A surface built largely from short side chains gives a binder little to grip. The site considered here, on a bacterial SnoaL-like domain-containing protein, is mostly helical and rich in alanine, with a few larger nonpolar residues and scattered charges. A binder has to cover the nonpolar parts closely without burying a charge that lacks a partner. All structures and binding effects described here are predicted by computation, and none is an experimental measurement.

Target sequence: MTGTPETPDPTRAAARQVFLDHLDLLTSGRAAEWTELFTEDGVLEFPYAPPGYPTRLQGRGELFAHVAAFPKAFRLEMKDVRIHETVDPTLVIAELRSEGIALGTGRPYNQSYISVVETVDGKISRYVDYWNPLVAMDSLGGSADDMIMAFGAG

Starting binder, an 85-residue minibinder: MTPEQARILARLEAELGALQRRVRDEPDPDYEEVLEALVEVQHALIQSGDRSPEARRLWRGIINTQAPALEKLPAQRRRRAAAGQ

In silico complex, binder last:
Amino acid sequence: MTGTPETPDPTRAAARQVFLDHLDLLTSGRAAEWTELFTEDGVLEFPYAPPGYPTRLQGRGELFAHVAAFPKAFRLEMKDVRIHETVDPTLVIAELRSEGIALGTGRPYNQSYISVVETVDGKISRYVDYWNPLVAMDSLGGSADDMIMAFGAG
Amino acid sequence: MTPEQARILARLEAELGALQRRVRDEPDPDYEEVLEALVEVQHALIQSGDRSPEARRLWRGIINTQAPALEKLPAQRRRRAAAGQ
């Protein structure tokens, strides 16, 4: 192995960049631009969503409706982003946190995430969004029903 | 569905219909304005707490109106930026 870093793989760099852009656009409330980061049939999944909350969104309309609701529910700052290299340059796995508040309750919302993100041609094709549902429910009022009502899910 | 939820739903259905007609009938509707208005319809529906089958149909109608507007918005933005608008 040489003693110098290798030139970054452009595919890996694009996948990394679209993930970072997603965080920026989500927290700045730029919903239409955020949805453009996904493929036309792109998927967002929430495996730890509580009962009654949707576990899967597909397509730019559903993605837009979700992200447009997000800044009305929370004001957050993303922190401590750590992207893990994988053997597949189109796959991003990241750990991160957010700090902030739930706007409807004024309660803290300090969340930890694992993101597993598949990309195609520099766009997100599938985003598996792991977060702690107990933290989310507590911030929004203390129950799964409070979380469901805050996002119109069900 | 409560009587108040039914009144809200009827109003939001009318608002969605007007936006759908605007997109259908105008030669170059302002898609950013349409999307902003759709977000407000969506927000009002969420705030109503209405989870009836009628509310779910309206939700689907909102999404189906948002999707084509989202597809057209980038080209419209480029045209307007080039025109100095």

The binder meets the target through its second and third helices and the loop between them. Each variant is made from, and compared with, the template, meaning the best design so far. The starting binder is the first template.

## Variant 1

Binder Leu35, which rests against target Phe64, is mutated to Trp. Glu40, salt-bridged to target Lys72, goes to Tyr, and Arg51, hydrogen-bonded to the backbone of target Ala153, goes to Ile. Predicted binding is greatly reduced, and the template stays. No reliable complex emerges, so new contacts cannot be read. Tyr carries no charge to pair with lysine and Ile has no side-chain donor, so lost polar contacts may contribute.

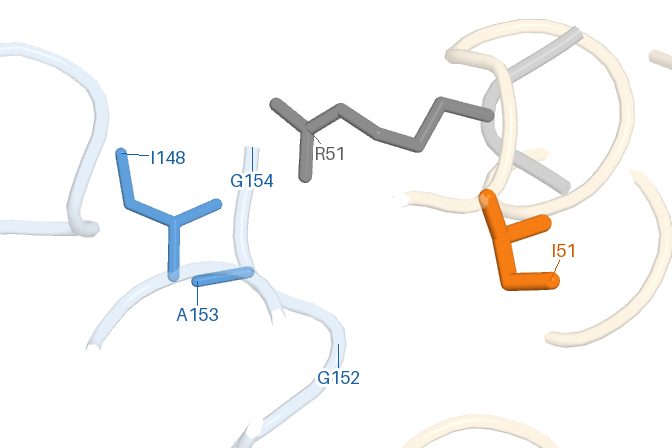
Arg51 to Ile, overlaid on the template pose, with the old side chain in gray, the new one in orange and target Ile148, Gly152, Ala153 and Gly154 in blue. Throughout, dashed lines are the polar contacts of just the one model drawn; the discussion ignores those that don't recur across predictions.

## Variant 2

The binder mutations are Ile46 to Gln, Trp59 to Tyr and Leu70 to Met. Ile46 lies against target Ala150, Phe151 and Gly152, Trp59 grazes target Ala65 and Phe151, and Leu70 contacts target Ala32 and Phe64. The variant is predicted to bind far more weakly and is dropped. Its placement is uncertain, but a polar amide at 46 is plausibly a poor match for a nonpolar patch.

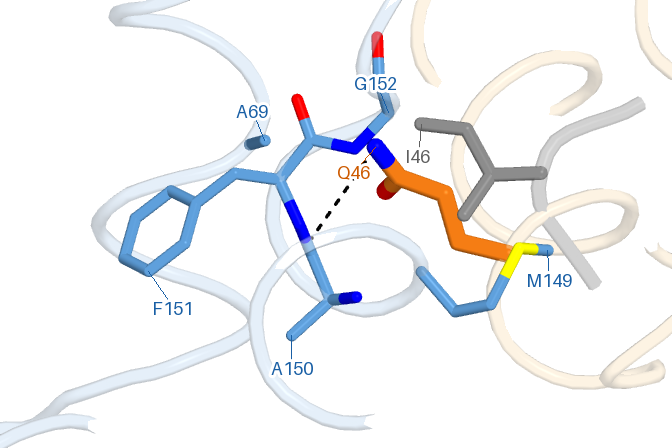
Ile46 to Gln, with target Ala69 and Met149 through Gly152.

## Variant 3

Binder Leu35 to Asn and Leu70 to Phe change residues that contact target Phe64, while Arg51 to Glu replaces the donor to the target's Ala153 backbone. Predicted binding falls steeply, leaving the template in place. The binder has no dependable position on the target. Asn would cover an aromatic ring poorly, and Glu cannot donate a hydrogen bond as Arg does; either could matter.

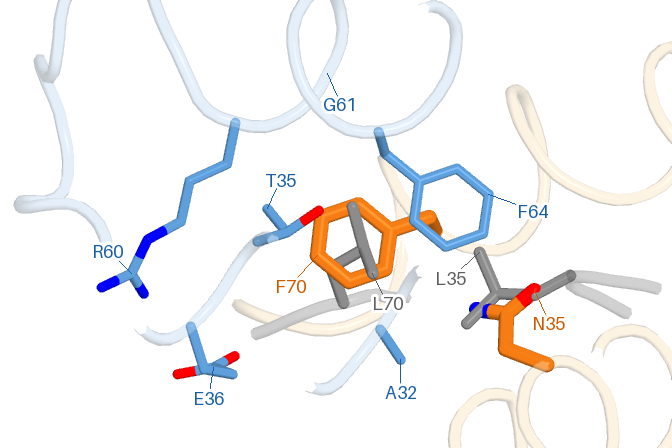
Leu70 to Phe and Leu35 to Asn, with target Ala32, Arg60 and Phe64 among the residues drawn.

## Variant 4

The same binder leucines beside target Phe64 are changed, Leu35 to Arg and Leu70 to Phe, together with Pro74 to Asp, at a residue that brushes target Glu36. This combination is discarded, with predicted binding much reduced. No trustworthy pose is available. Possible costs are a positive charge at a nonpolar contact and a carboxylate close to the target's Glu36.

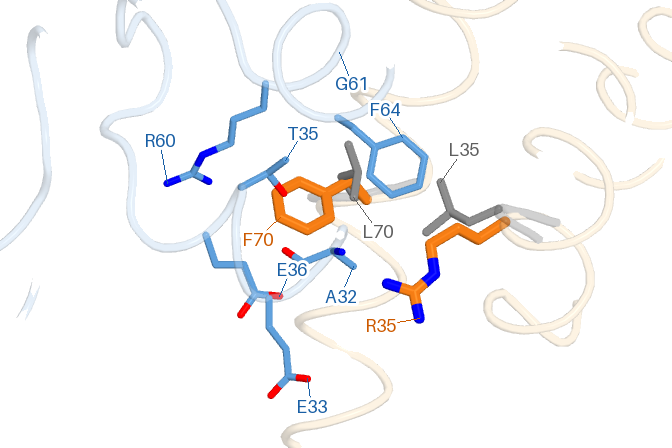
Leu70 to Phe and Leu35 to Arg, overlaid on the template pose near target Ala32, Glu36 and Phe64.

## Variant 5

Binder Glu40, the partner of target Lys72, becomes Arg. Arg51, which bonds to the target's Ala153 backbone, becomes Lys, and Pro74, at the fringe of target Glu36, becomes Ala. The result is a large reduction in predicted binding, and the template is kept. The complex is not confidently modelled. Arg40 would turn an attraction to Lys72 into a repulsion, a likely but untested explanation.

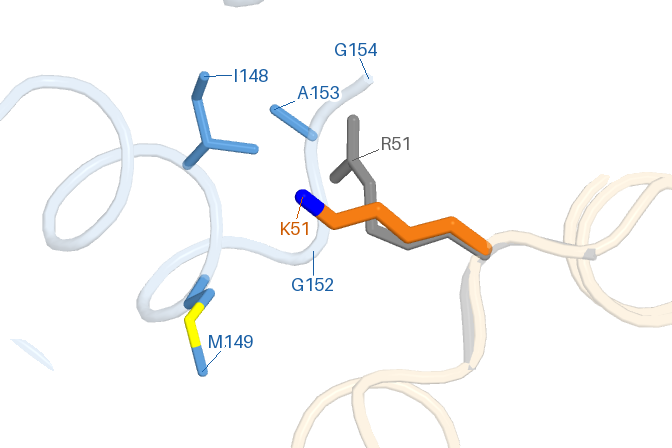
Arg51 to Lys, overlaid on the template pose beside target Ile148, Ala153 and Gly154.

## Variant 6

This variant carries binder His43 to Gln, Ile46 to Arg and Glu71 to Asp. His43 leans on target Lys72, Ile46 covers target Ala150 through Gly152, and Glu71 sits near the like charge of the target's own Glu40. It is predicted to bind much more weakly and is set aside. With no settled pose, one can only infer that charged Arg may be ill suited to the nonpolar patch around target Phe151.

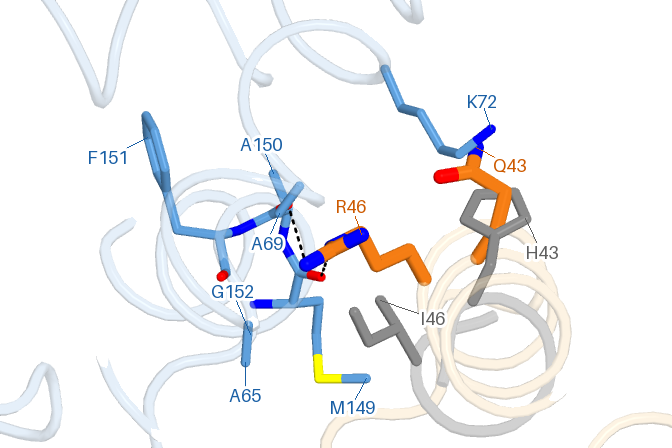
Ile46 to Arg and His43 to Gln, with target Lys72, Ala150, Phe151 and Gly152.

## Variant 7

Binder Leu35, against target Phe64, goes to Phe; Ile46, against target Ala150 through Gly152, goes to Met; and Arg51, bonded to target Ala153, goes to Gln. Predicted binding is sharply reduced, so none is retained. The model cannot place the binder reliably. Positions 35 and 46 remain nonpolar, which suggests that side-chain shape, or the reach and charge of Arg51, also matters.

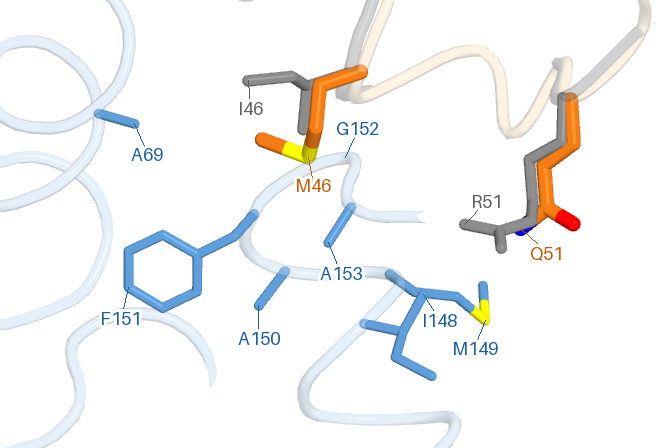
Ile46 to Met and Arg51 to Gln, overlaid on the template pose along target Ile148 through Ala153.

## Variant 8

The binder's third helix receives Ile63 to Glu, Leu70 to Phe and Leu73 to Phe. Ile63 lies over target Gly61 and Glu62, Leu70 meets target Ala32 and Phe64, and Leu73 just reaches that alanine. The template stands, as the variant is predicted to bind far more weakly. No credible complex results. Glu63 could repel target Glu62, and the added rings could crowd the surface around target Ala32.

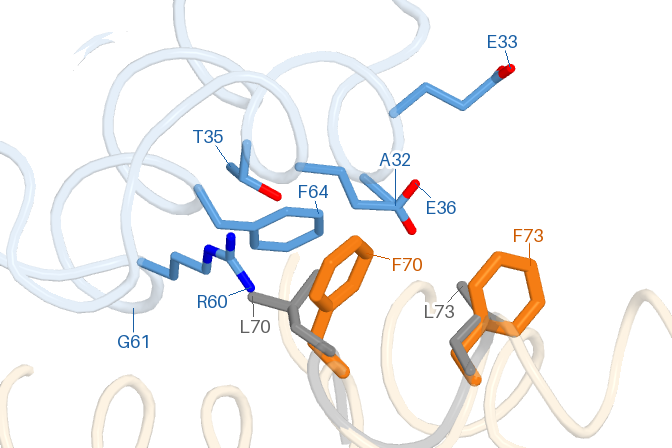
Leu70 to Phe and Leu73 to Phe, overlaid on the template pose near target Ala32, Glu36 and Phe64.

## Variant 9

Binder Ile46 to Met alters the contact with target Ala150 through Gly152. It comes with Arg56 to Leu, at a residue hydrogen-bonded to the target's Gly154 backbone, and Glu71 to Tyr, near target Glu40. Predicted binding is heavily reduced, and the variant goes no further. The pose is unresolved. Tyr removes a like-charge pairing, but any benefit may be outweighed by the lost hydrogen bond or a poorer fit at 46.

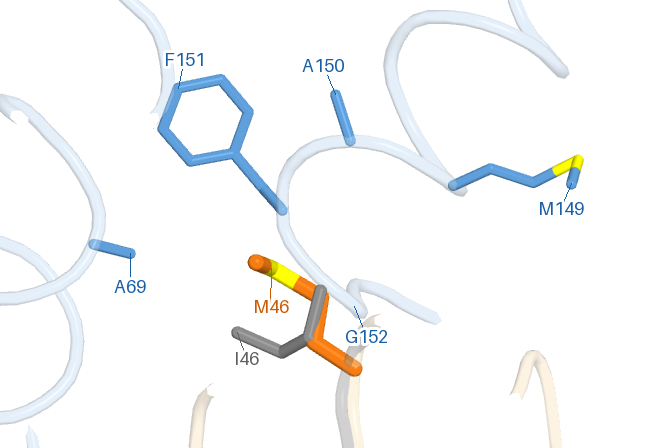
Ile46 to Met, overlaid on the template pose with target Met149 through Gly152.

## Variant 10

Binder Arg51 and Arg56, which bond to the backbone of target Ala153 and Gly154 respectively, become Gln and Trp. Ala67, in light contact with target Gly61, becomes Leu. A large loss of predicted binding follows, and the template is unchanged. The binder's position is again uncertain. Replacing both arginines may loosen its hold on the target's C-terminal end, and Leu67 may lack room.

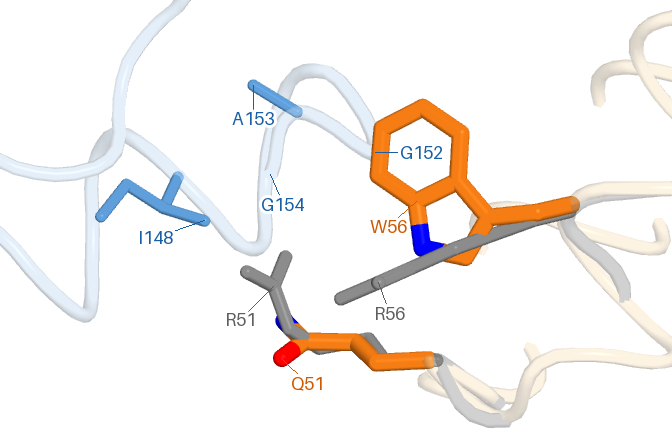
Arg56 to Trp and Arg51 to Gln, overlaid on the template pose with target Ile148 and Gly152 through Gly154.

## Variant 11

The binder mutations are Trp59 to Phe, Ala67 to Gly and Glu71 to Asp. Trp59 grazes target Ala65 and Phe151, Ala67 grazes target Gly61, and Glu71 is close to target Glu40. Predicted binding is improved, and this variant becomes the template.

Phe59 keeps the light contacts and adds target Gly152, Gly67 still skims target Gly61, and Asp71 remains near the like charge. Elsewhere, binder Arg77 gains a salt bridge to target Glu36. Each new residue is smaller, which may let the helix settle more comfortably, though none can be credited alone.

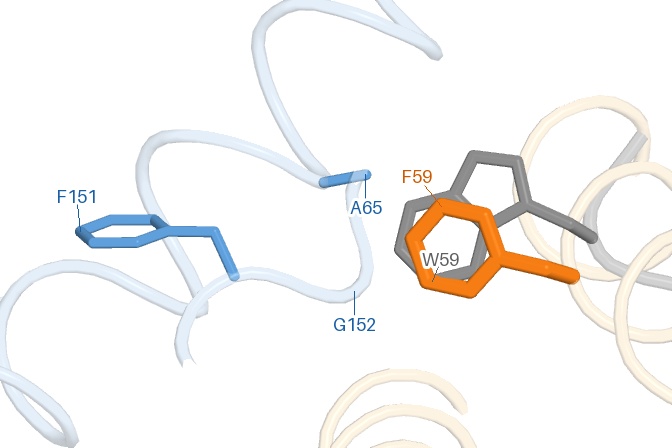
Trp59 to Phe, with target Ala65, Phe151 and Gly152.

## Variant 12

Binder Gln42, which lies against target Ala65 and hydrogen-bonds to its backbone, goes to Leu. Gln66, against target Phe64, goes to Met, and Asp71, near target Glu40, goes to Arg. The variant is predicted to bind much more weakly and is not adopted. It yields no reliable pose. Arg71 offers a complementary charge, but Leu42 cannot make the backbone hydrogen bond, which may be the greater effect.

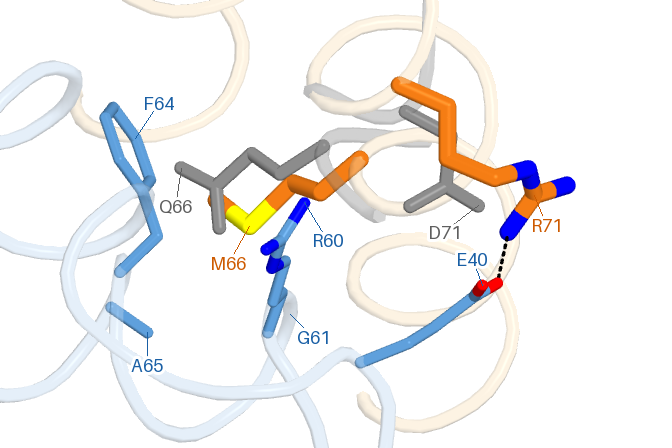
Gln66 to Met and Asp71 to Arg, with target Glu40, Phe64 and Ala65.

## Variant 13

Binder Gln66 to Met, beside target Phe64, is now combined with Glu32 to Asp and Asp50 to Asn, at residues with no lasting target contact. This design is predicted to bind more tightly and takes over as the template.

Met66 contacts target Ala65 as well as Phe64, while Asp32 and Asn50 stay off the interface. The salt bridge from binder Arg77 to target Glu36 disappears. A flexible nonpolar chain plausibly suits this patch better than an amide, although the other mutations could act indirectly. The result also suggests that Met66 was not the main liability in variant 12.

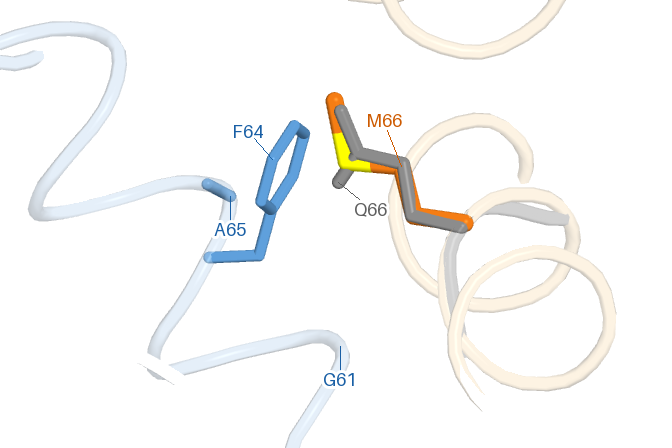
Gln66 to Met, with target Gly61, Phe64 and Ala65.

## Variant 14

Binder Ile46, which in this template contacts target Phe151 and Gly152, is mutated to Leu. Glu13 to Gln, Val34 to Ile and Pro68 to Ala affect binder residues without persistent target contacts. Predicted binding improves, and all four mutations pass into the template.

Leu46 retains only target Phe151, and the others remain away from the target, so the contacts do not explain the gain. Leu may fit the ring better, or replacing a proline may steady the third helix.

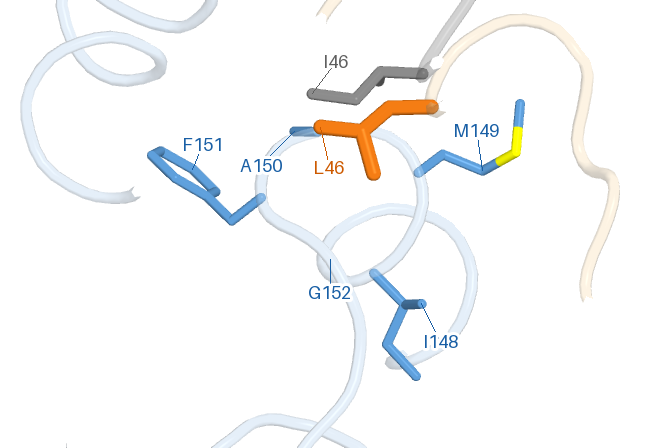
Ile46 to Leu, with target Ile148 through Gly152.

## Variant 15

The binder mutations are Arg51 to His, Arg60 to Tyr and Ile63 to His. By now Arg51 forms a salt bridge with target Asp145 and lies along target Ile148. Binder Arg60 pairs with target Glu62, and Ile63 covers target Gly61, Glu62 and Ala65. Predicted binding is greatly reduced, and the template is retained.

His51 and Tyr60 make no stable target contact, His63 keeps only Ala65, and binder Leu46 shifts from target Phe151 to Gly152. The lost salt bridges and thinner packing probably share responsibility.

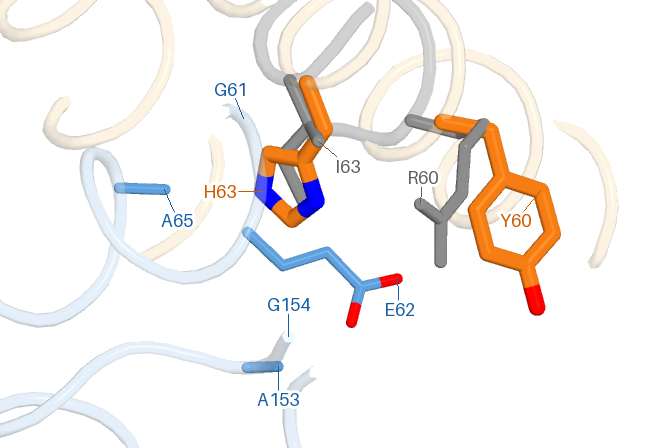
Ile63 to His and Arg60 to Tyr, with target Gly61, Glu62 and Ala65.

## Variant 16

Binder Leu46, against target Phe151, reverts to Ile. Leu70, against target Ala32, Arg60 and Phe64, becomes Val, and Asp71, now without a steady target contact, becomes Tyr. The variant is predicted to bind far more weakly and is dropped.

Ile46 only brushes target Met149 and Gly152, Val70 keeps the same partners, and Tyr71 grazes target Glu40. Binder Arg51 gains contact with target Met149. Losing the Phe151 contact may be costly, but Ile46 made it in earlier templates, so the shorter Val70 or the bulkier Tyr71 may also be involved.

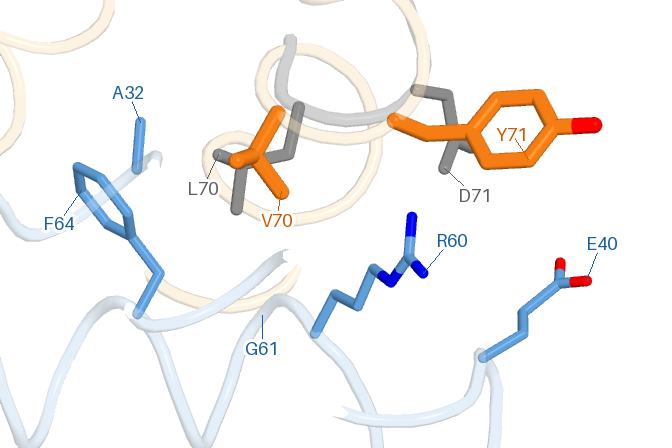
Leu70 to Val and Asp71 to Tyr, with target Ala32, Glu40, Arg60 and Phe64.

## Variant 17

Binder Leu46, on target Phe151, goes to Thr; Arg51, on target Asp145 and Ile148, goes to Val; and Met66, on target Phe64 and Ala65, goes to Phe. Predicted binding is reduced, so the template remains.

Thr46 contacts target Met149 instead of Phe151, and Val51 has no lasting contact. Phe66 keeps the partners of Met66, although binder Ile63 loses target Ala65. The shorter side chains at 46 and 51 probably cannot reach their former partners.

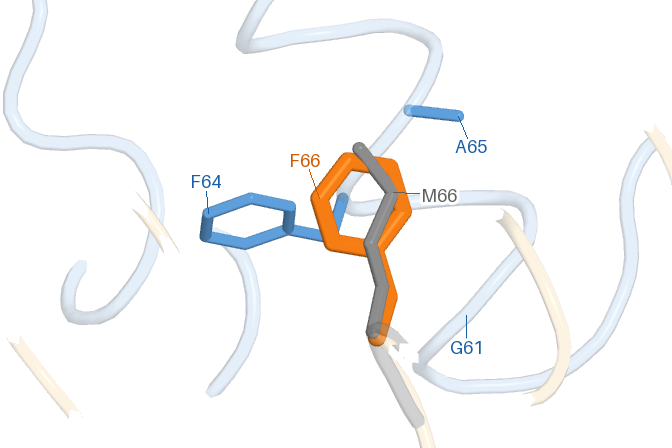
Met66 to Phe, with target Gly61, Phe64 and Ala65.

## Variant 18

Binder Leu35, against target Phe64, becomes Phe; Gln42, bonded to the target's Ala65 backbone, becomes Leu; and Gln47, which skims target Met149, becomes Arg. Predicted binding drops severely, and the template is kept. No dependable complex is obtained. Phe35 and Leu42 each appeared in an earlier variant with the same fate, so crowding and a missing hydrogen bond are both plausible causes.

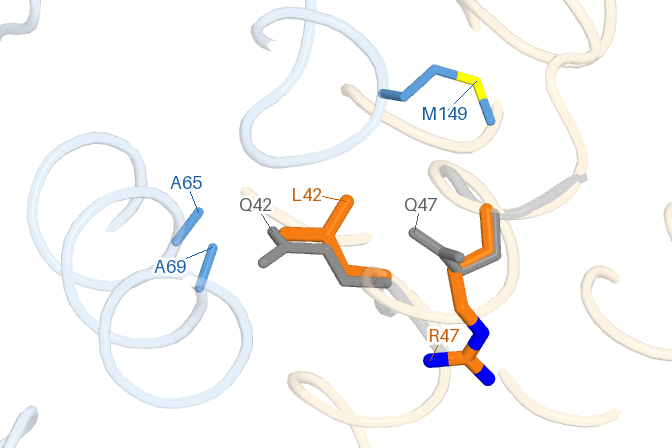
Gln42 to Leu and Gln47 to Arg, overlaid on the template pose with target Ala65, Ala69 and Met149.

## The final design and what the target favors

The best design overall is variant 14, which also carries the mutations of variants 11 and 13. It is predicted to bind far more tightly than the starting binder, and its interface is modelled with confidence.

Final sequence: MTPEQARILARLQAELGALQRRVRDEPDPDYDEILEALVEVQHALLQSGNRSPEARRLFRGIINTMGAALDKLPAQRRRRAAAGQ

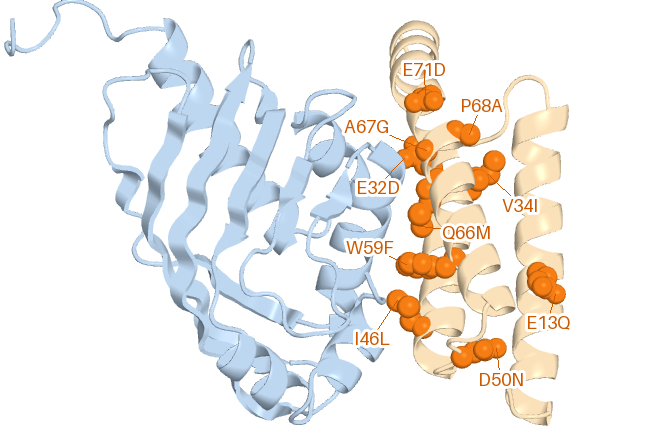
The final complex, with the target in pale blue, the binder in pale orange and side chains that differ from the start as orange spheres.

The predictions favor medium-sized nonpolar side chains around target Phe64, supplied by binder Leu35, Val39, Met66 and Leu70. Binder Ile63 extends this cover over target Gly61, Glu62 and Ala65, and Leu46 meets target Phe151. Smaller residues at binder positions 59, 67 and 71 accompany improved predicted binding.

Around this core, the favored polar residues have specific partners. Binder Gln42 hydrogen-bonds to the target's Ala65 backbone. Binder Glu40 pairs with target Lys72, with His43 alongside, while binder Arg51 and Arg60 reach target Asp145 and Glu62.

The predictions disfavor variants that put aromatic bulk at binder positions 35 or 70, place polar or charged groups at 35, 46 or 63, or remove the hydrogen bond and salt bridges above. Because every variant combines several mutations, these preferences are inferred from patterns, and none is established for a single position.